# Designing a minibinder against a hemerythrin-like domain-containing protein

The target is a hemerythrin-like domain-containing protein: MDRNPLQGSVVPFAQRWHVIQEIDLIRLVQEHRRRLALCGQAEAMADALPDRPDASTMTLFLHALDTLVERGEQADGVYLEAMLSNGRADPLTDTLLDHVRHRHGADAAAARELVAAFAEADAFAAPETLGHMLRSFFNGCRRAVDFEQLAIIALAGHRLTPEARGLLVDALAGALYD

The starting minibinder is: SKKTFEEAEKMFENILYEYFKRLAHMFADSGPPPYEKFKQSLLALAEAKPELKDQILKIIKEVEEEEKAKKQ

Structure prediction before any mutation:
């Protein structure tokens, strides 16, 4: 019989977490893949400096930066908050989400700076400066993805039923181990 | 399926300790928020879930000792 129906928030969160997390986990993993792909593009561009990318490569890169600014701040925060919060105050969840929001803001700001830099006619005149901007951007984005994956694992562990834990491990295994 | 859940739970318990410790180190290196806020959030969890208290206190102790050693 039910020995621990309300002794913590595990049972309600686990049932809601299982349903909501499955859909939100898939969407979050897809968003992380898009961010990591953008990081790879930024790294390749930084490694090629002072060589300029061709026009189509530059257009796709700038479009991806604009998309990250418009969507990234909204998508990750929404999915993480939906998975990790159920209207309850929780200092640990709040602390982790605060960091996520700060990182997303910093990454969006770096992306806006890159878009502005590439809009200048002399963008490639200072390749060392551009390289630093690119590396700061992709390192920041990679750290944000790493943090979010750690935060999901850390928070899910003390809130989930065994069944939900199994689903989470399966859903995140590829994202954690490549 | 029952075996799969038991395996996942054992794997998860091993990961949980390491992942909280990695998060604590990340906050100790940089914020926001500062490490002390993360530490207080872990202590609040320990009070809400006494079954995690020993593990949380161990994580805090080890992180602080390791961070002190880095700075020496």
């Amino acid at each position: 019989m039910d020995r621990n129906p309300l002794q913590g928030s595990v049972v309600p969160f686990a049932q809601r977490w299982h349903v909501i997390q499955e859909i939100d986990l898939i969407r979050l993993v897809q968003e992380h893949r898009r961010r990591l792909a953008l990081c790879g593009q930024a790294e390749a561009m930084a490694d090629a400096l002072p060589d300029r990318p061709d026009a189509s490569t530059m257009t796709l890169f700038l479009h991806a930066l604009d998309t990250l600014v418009e969507r990234g701040e909204q998508a990750d925060g929404v999915y993480l908050e939906a998975m990790l919060s159920n209207g309850r105050a929780d200092p640990l969840t709040d602390t982790l989400l605060d960091h996520v929001r700060h990182r997303h803001g910093a990454d969006a700001a770096a992306a806006r700076e890159l878009v502005a830099a590439f809009a200048e006619a002399d963008a490639f005149a200072a390749p060392e400066t551009l390289g630093h901007m690119l590396r700061s951007f992709f390192n920041g984005c990679r750290r944000a993805v790493d943090f979010e994956q750690l935060a999901i694992i850390a928070l899910a562990g003390h809130r989930l039923t065994p069944e939900a834990r199994g689903l989470l491990v399966d859903a995140l295994a590829g994202a954690l181990y490549d | 399926s029952k075996k799969t859940f038991e395996e996942a739970e054992k794997m998860f318990e091993n990961i949980l300790y390491e992942y909280f410790k990695r998060l604590a180190h990340m906050f100790a290196d940089s914020g926001p928020p500062p490490y002390e806020k993360f530490k207080q959030s872990l202590l609040a969890l320990a009070e809400a879930k006494p079954e995690l208290k020993d593990q949380i206190l161990k994580i805090i102790k080890e992180v602080e000792e390791e961070e002190k050693a880095k700075k020496q």

All structures and binding outcomes here are computed predictions, and none is measured in an experiment.

## Round 1: F38H

What happens when F38, in the binder's third helix, becomes a more polar histidine? The starting design is our reference, the best design so far, and its position on the target is too uncertain to assign contacts.

F38H is predicted to bind worse and is dropped. The variant cannot be placed reliably either, so contacts offer no explanation.

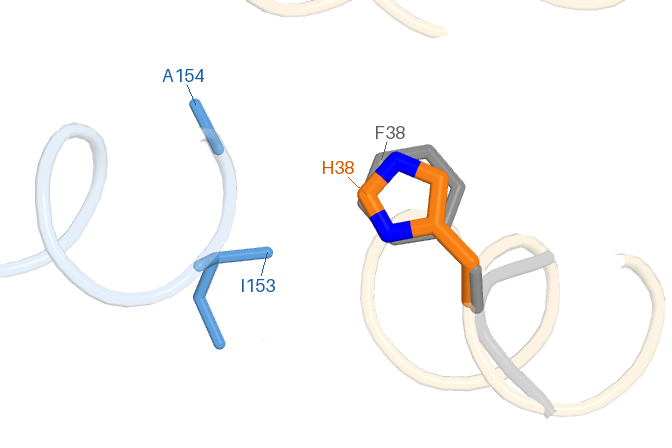
F38H near target I153 and A154, with the old binder overlaid on the new pose, the old side chain gray, the new one orange and target residues blue. Only one of the repeated predictions is pictured each time, with dashes for its possible hydrogen bonds; a bond that most other predictions lack is treated as absent in the text.

## Round 2: L23F

How does an aromatic ring compare with a branched side chain in the binder's second helix? L23F replaces a leucine that has no dependable target contacts.

The variant scores below the reference, and its placement stays uncertain. Phenylalanine is bulkier and more rigid than leucine, so a poorer fit is conceivable, but that is only a guess.

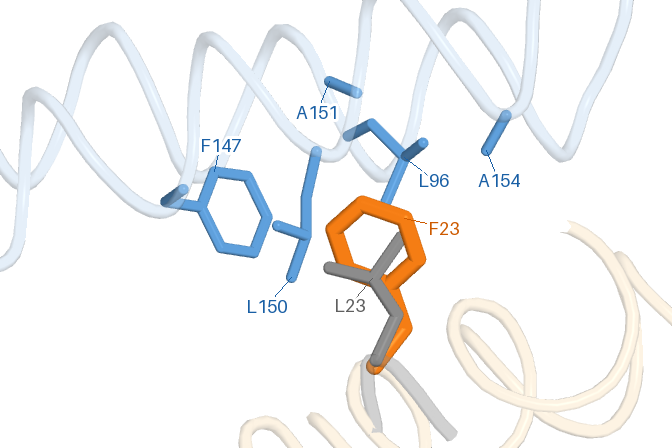
L23F with target L96, F147, L150, A151 and A154.

## Round 3: I15Y+F27Y

What do two tyrosines do in the same helix? They replace binder I15 and F27, whose target partners are unclear.

Together they are expected to reduce affinity, and no reliable binding mode emerges. Each adds a hydroxyl that is costly to bury without a partner, though we cannot tell whether that matters here or which mutation is responsible.

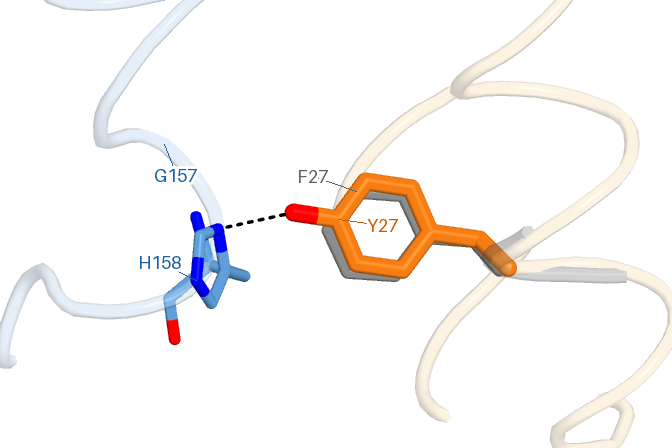
F27Y near target G157 and H158, with the old binder overlaid on the new pose.

## Round 4: K49L

Suppose a binder loop trades a positive charge for a hydrophobic side chain: what follows? K49 has no contacts we can trust in the reference.

With leucine there, the design is predicted to bind worse. Its position on the target is still unresolved, which leaves the cause open.

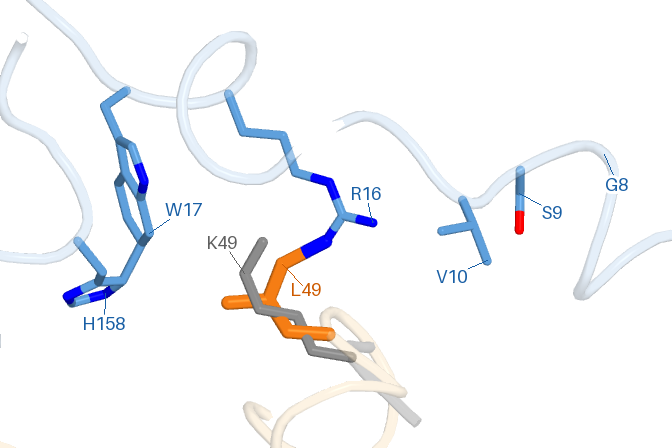
K49L with target G8, S9, V10, R16, W17 and H158.

## Round 5: R22Y+P32T

What if binder R22 in the second helix becomes tyrosine while P32 in the third becomes threonine? Neither original residue has a well-defined target partner.

This pair scores below the reference. It removes both a charge and a proline's restraint on the backbone, but the modelled complex is too doubtful to link either to the result.

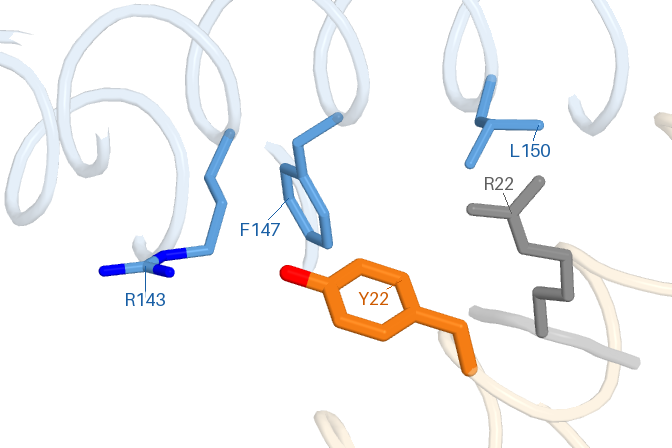
R22Y with target R143, F147 and L150.

## Round 6: S41M+L45N

Does it matter where the binder's third helix is hydrophobic? These mutations make position 41 nonpolar and position 45, about a turn away, polar. What S41 and L45 touch in the reference is uncertain.

The exchange is expected to reduce affinity, again without a convincing placement. Asparagine is a poorer helix former than leucine, which could contribute, but the two mutations are not tested apart.

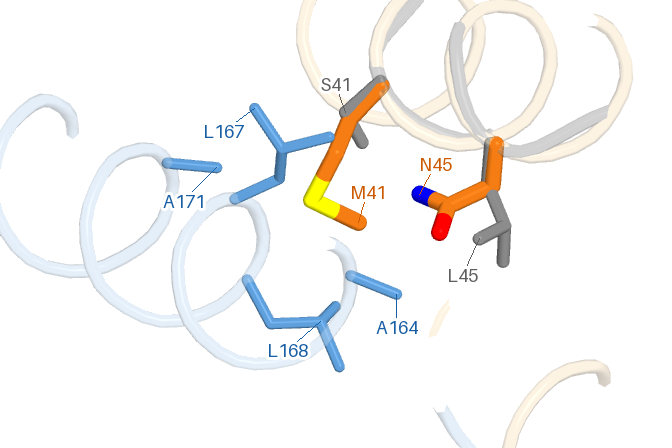
S41M+L45N near target A164, L167, L168 and A171, with the old binder overlaid on the new pose.

## Round 7: I15F+L23V

How does the binder's second helix respond when one hydrophobic side chain grows and another shrinks? I15 and L23 still lack assignable contacts.

The variant is predicted to bind worse, so the starting design remains the reference. No trustworthy interface appears to explain why. Both replacements of L23 have now lost, although valine's effect is entangled with that of I15F.

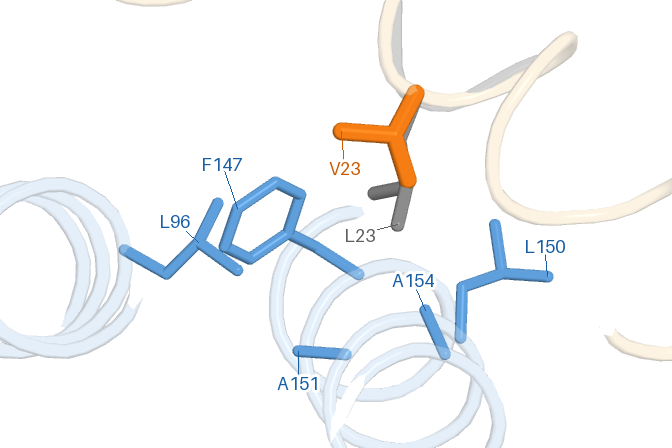
L23V with target L96, F147, L150, A151 and A154.

## Round 8: S30E

What comes of a negative charge at the end of the binder's second helix? Glutamate replaces S30, a short polar residue with no established target partner.

S30E scores far above the reference and is carried forward. The binder now has a credible position, with its E30 resting against target H99. The longer side chain may reach a surface that serine cannot, and a carboxylate plausibly suits a region that includes target R143, although no salt bridge from E30 is seen.

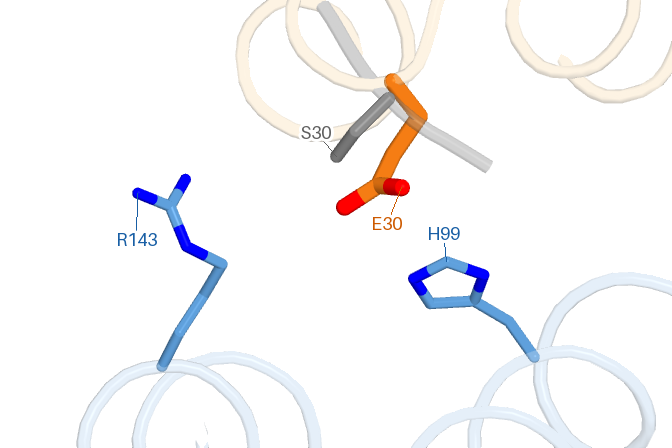
S30E with target H99 and R143.

## Round 9: M26F+L42Q

What happens when binder M26 becomes phenylalanine and L42 becomes glutamine? In the new reference, M26 lies against target R143 and F147, while L42 in the third helix only grazes target L92.

The pair is expected to reduce affinity sharply and is discarded. The binder's placement becomes uncertain again. A rigid ring may fit poorly where methionine can bend, or glutamine may disturb the binder's own hydrophobic packing; this round cannot distinguish the two.

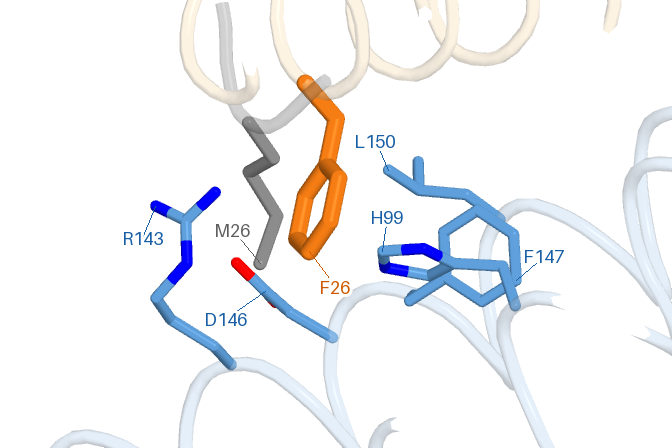
M26F with target H99, R143, D146, F147 and L150.

## Round 10: Y19V

How does a small valine compare with tyrosine at binder position 19? Y19, in the second helix, leans on target L150 and I153.

The valine design is predicted to bind far better and becomes the reference. V19 keeps both contacts and adds target A154. This patch is entirely aliphatic, so a compact nonpolar side chain probably nests into it more closely than a long ring tipped with a hydroxyl.

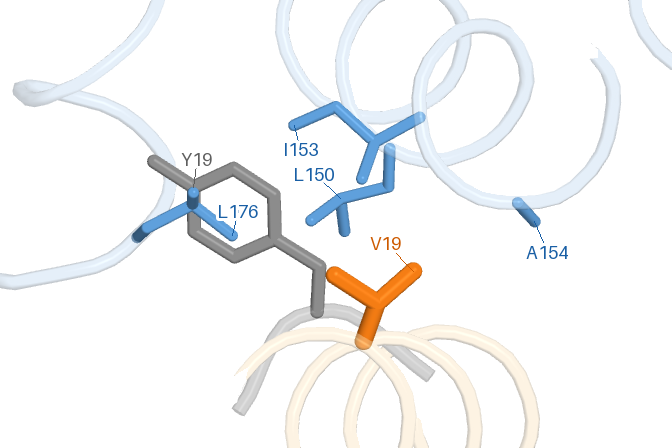
Y19V with target L150, I153, A154 and L176.

## Round 11: K3Y+I15P

What should we expect from a tyrosine in the binder's opening loop together with a proline in its second helix? K3 makes no lasting contact with the target, while I15 sits against target L176 and Y177.

The combination is expected to enhance affinity, and both mutations join the reference. The binder shifts on the target. Its Y3 hydrogen-bonds to target D146 and lies against that residue and L172, whereas its P15 merely brushes target I153.

Elsewhere, binder K2 gains a salt bridge to target D146, and binder F5 meets target V169 and D170. Binder F12 leaves target G157, and binder R22 leaves target L150. The gain may come from anchoring the binder's N-terminal region, but neither mutation can be credited alone.

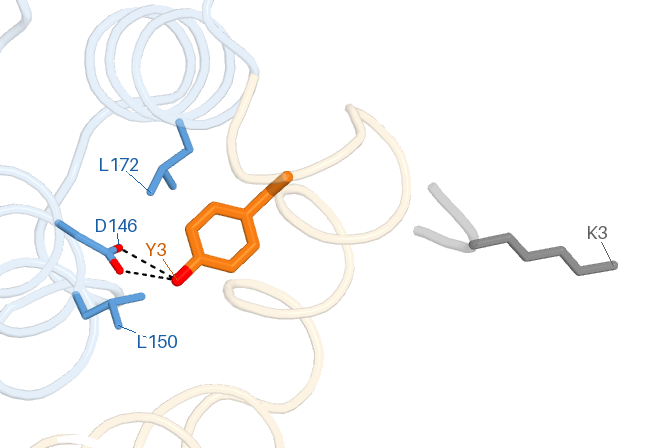
K3Y with target D146, L150 and L172, with the old binder overlaid on the new pose.

## Round 12: A8W

What does the largest side chain do in place of binder A8? This alanine in the first helix touches target V169 and L172.

A8W scores below the reference, so alanine stays. The tryptophan keeps those partners and reaches target Q149, I153 and A173, and binder R22 returns to target L150. However, binder Y3 loses its hold on target D146 and L172, including the hydrogen bond. The bulky ring probably displaces Y3, at a cost that its own new contacts do not repay.

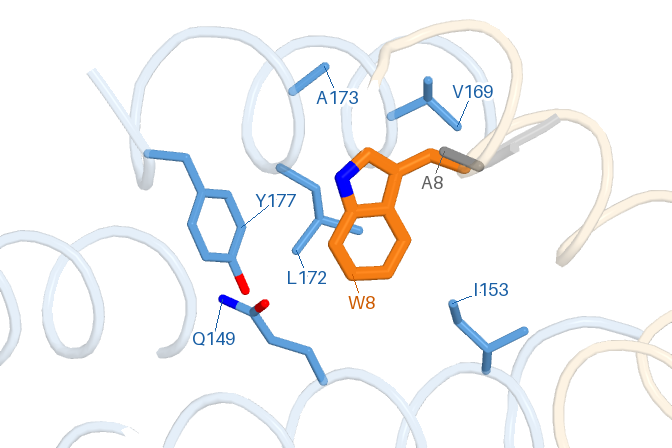
A8W with target Q149, I153, V169, L172, A173 and Y177.

## Round 13: F20M

How does a flexible methionine compare with the ring of binder F20? From the second helix, F20 contacts target L92 and A154.

The two designs are predicted to bind about equally well, and the reference keeps F20. Methionine reaches the same target residues, suggesting that this spot accepts hydrophobic bulk with or without an aromatic ring.

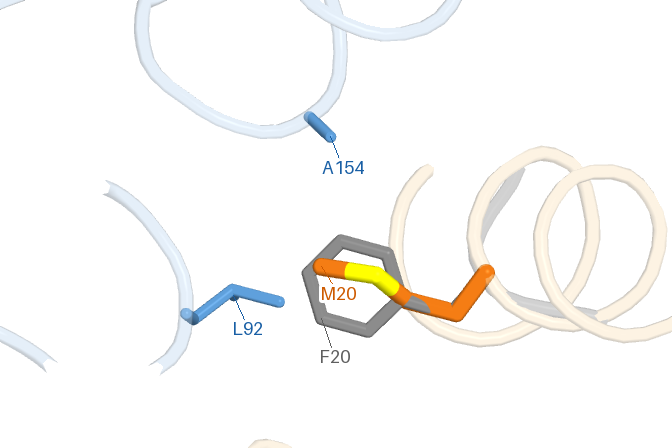
F20M with target L92 and A154.

## Round 14: M26W+S41T

What results from tryptophan at binder position 26 and threonine at 41? M26 rests on target D146 and F147 and hydrogen-bonds through its backbone to target R143. S41 sits against target P91 and L92.

The variant scores about level with the reference and is not adopted. W26 touches target H99, R103, R143 and F147, keeps the backbone hydrogen bond and adds one to the backbone of R143. T41 retains serine's partners and hydrogen-bonds to target T95.

Binder E30 also gains a hydrogen bond to target H99 and a salt bridge to target R103, and binder R22 meets target L150. In exchange, binder F27 and F38 lose target T95 and L92 respectively, and binder K37 loses its salt bridge to target D98. Gains and losses plausibly cancel. Since tryptophan is tolerated here, size alone seems unlikely to explain the result of M26F+L42Q.

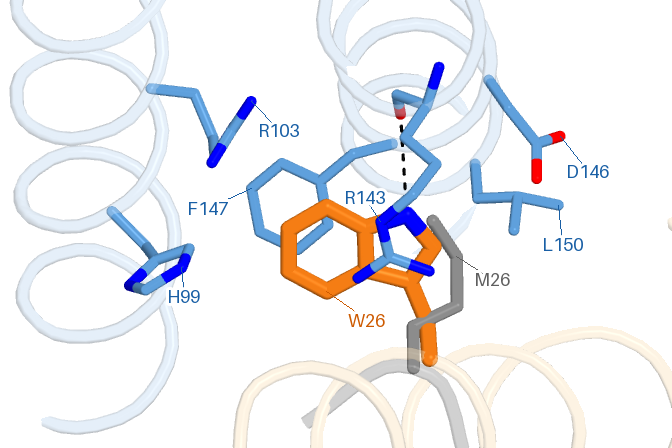
M26W with target H99, R103, R143, D146, F147 and L150.

## Round 15: S1V

What changes if the binder begins with valine? S1 touches target A173 and hydrogen-bonds to its backbone.

Predicted affinity is essentially unchanged, and serine stays. V1 has no persistent target contact, but binder Y3 gains a hydrogen bond between its backbone and that of target L172, which may compensate.

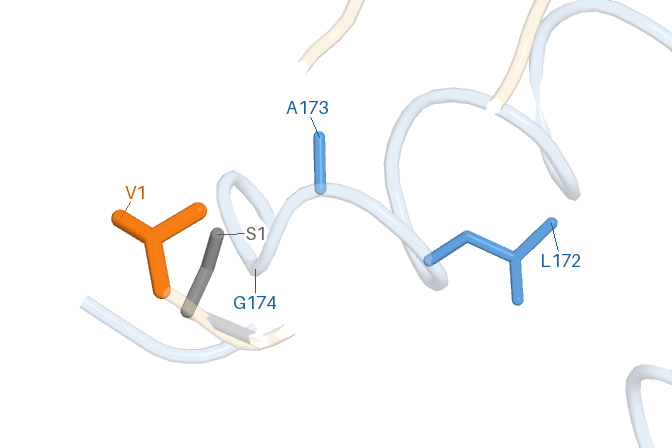
S1V with target L172, A173 and G174.

## Round 16: T4S

What is the effect of removing a methyl group from binder T4? This loop residue makes only glancing contact with target A173.

T4S scores about the same as the reference, which stands. Serine skims A173 just as lightly, so the methyl group probably contributes little to the interface.

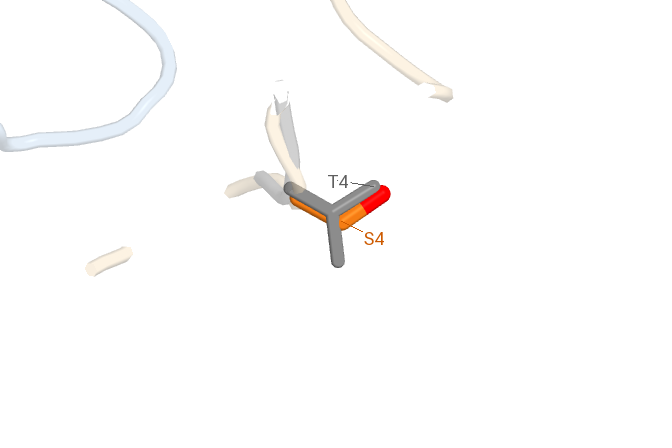
T4S, with no target residue near enough to be drawn.

## What the target wants from a binder

The best design overall carries K3Y+I15P+Y19V+S30E. It has a confidently modelled interface and is predicted to bind far better than the start.

Its sequence is: SKYTFEEAEKMFENPLYEVFKRLAHMFADEGPPPYEKFKQSLLALAEAKPELKDQILKIIKEVEEEEKAKKQ

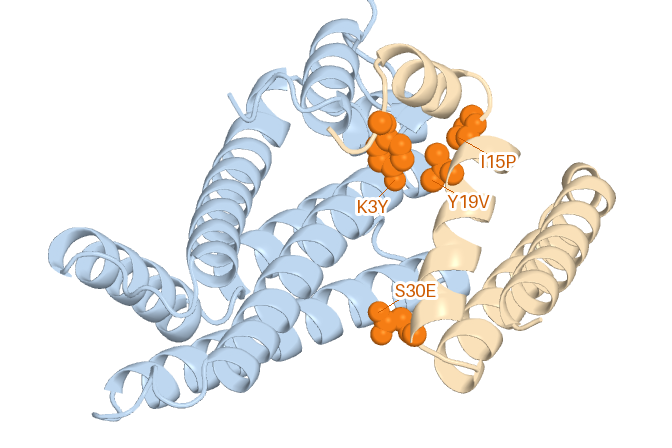
The whole final complex, with the target pale blue, the binder pale orange and side chains that differ from the start as orange spheres.

The predictions favor a hydrophobic center with well-matched side chain sizes. The clearest case is a compact valine at binder position 19, against target L150, I153 and A154. Around it, binder M11, F20, L23, M26, F27 and F38 cover a surface that includes target L92, L96, F147 and L150, and methionine serves about as well as phenylalanine at position 20. Binder F5, A8 and F12 extend the interface around target V169. Several of these roles rest on modelled contacts alone.

At the edges, the predictions favor side chains capable of polar interactions. Glutamate at binder position 30, beside target H99, has the strongest support. Binder Y3, introduced together with P15, hydrogen-bonds to target D146. Salt bridges join binder K2, E9, D29 and K37 to target D146, R165, R143 and D98, respectively.

The predictions argue against tryptophan at binder position 8 and strongly against M26F+L42Q. They also disfavor L23F, F38H, K49L and the paired mutations tried on the starting design, though without a structural explanation. Above all, they favor side chains that fit while leaving their neighbors' contacts intact, since added contacts alone do not ensure better predicted binding.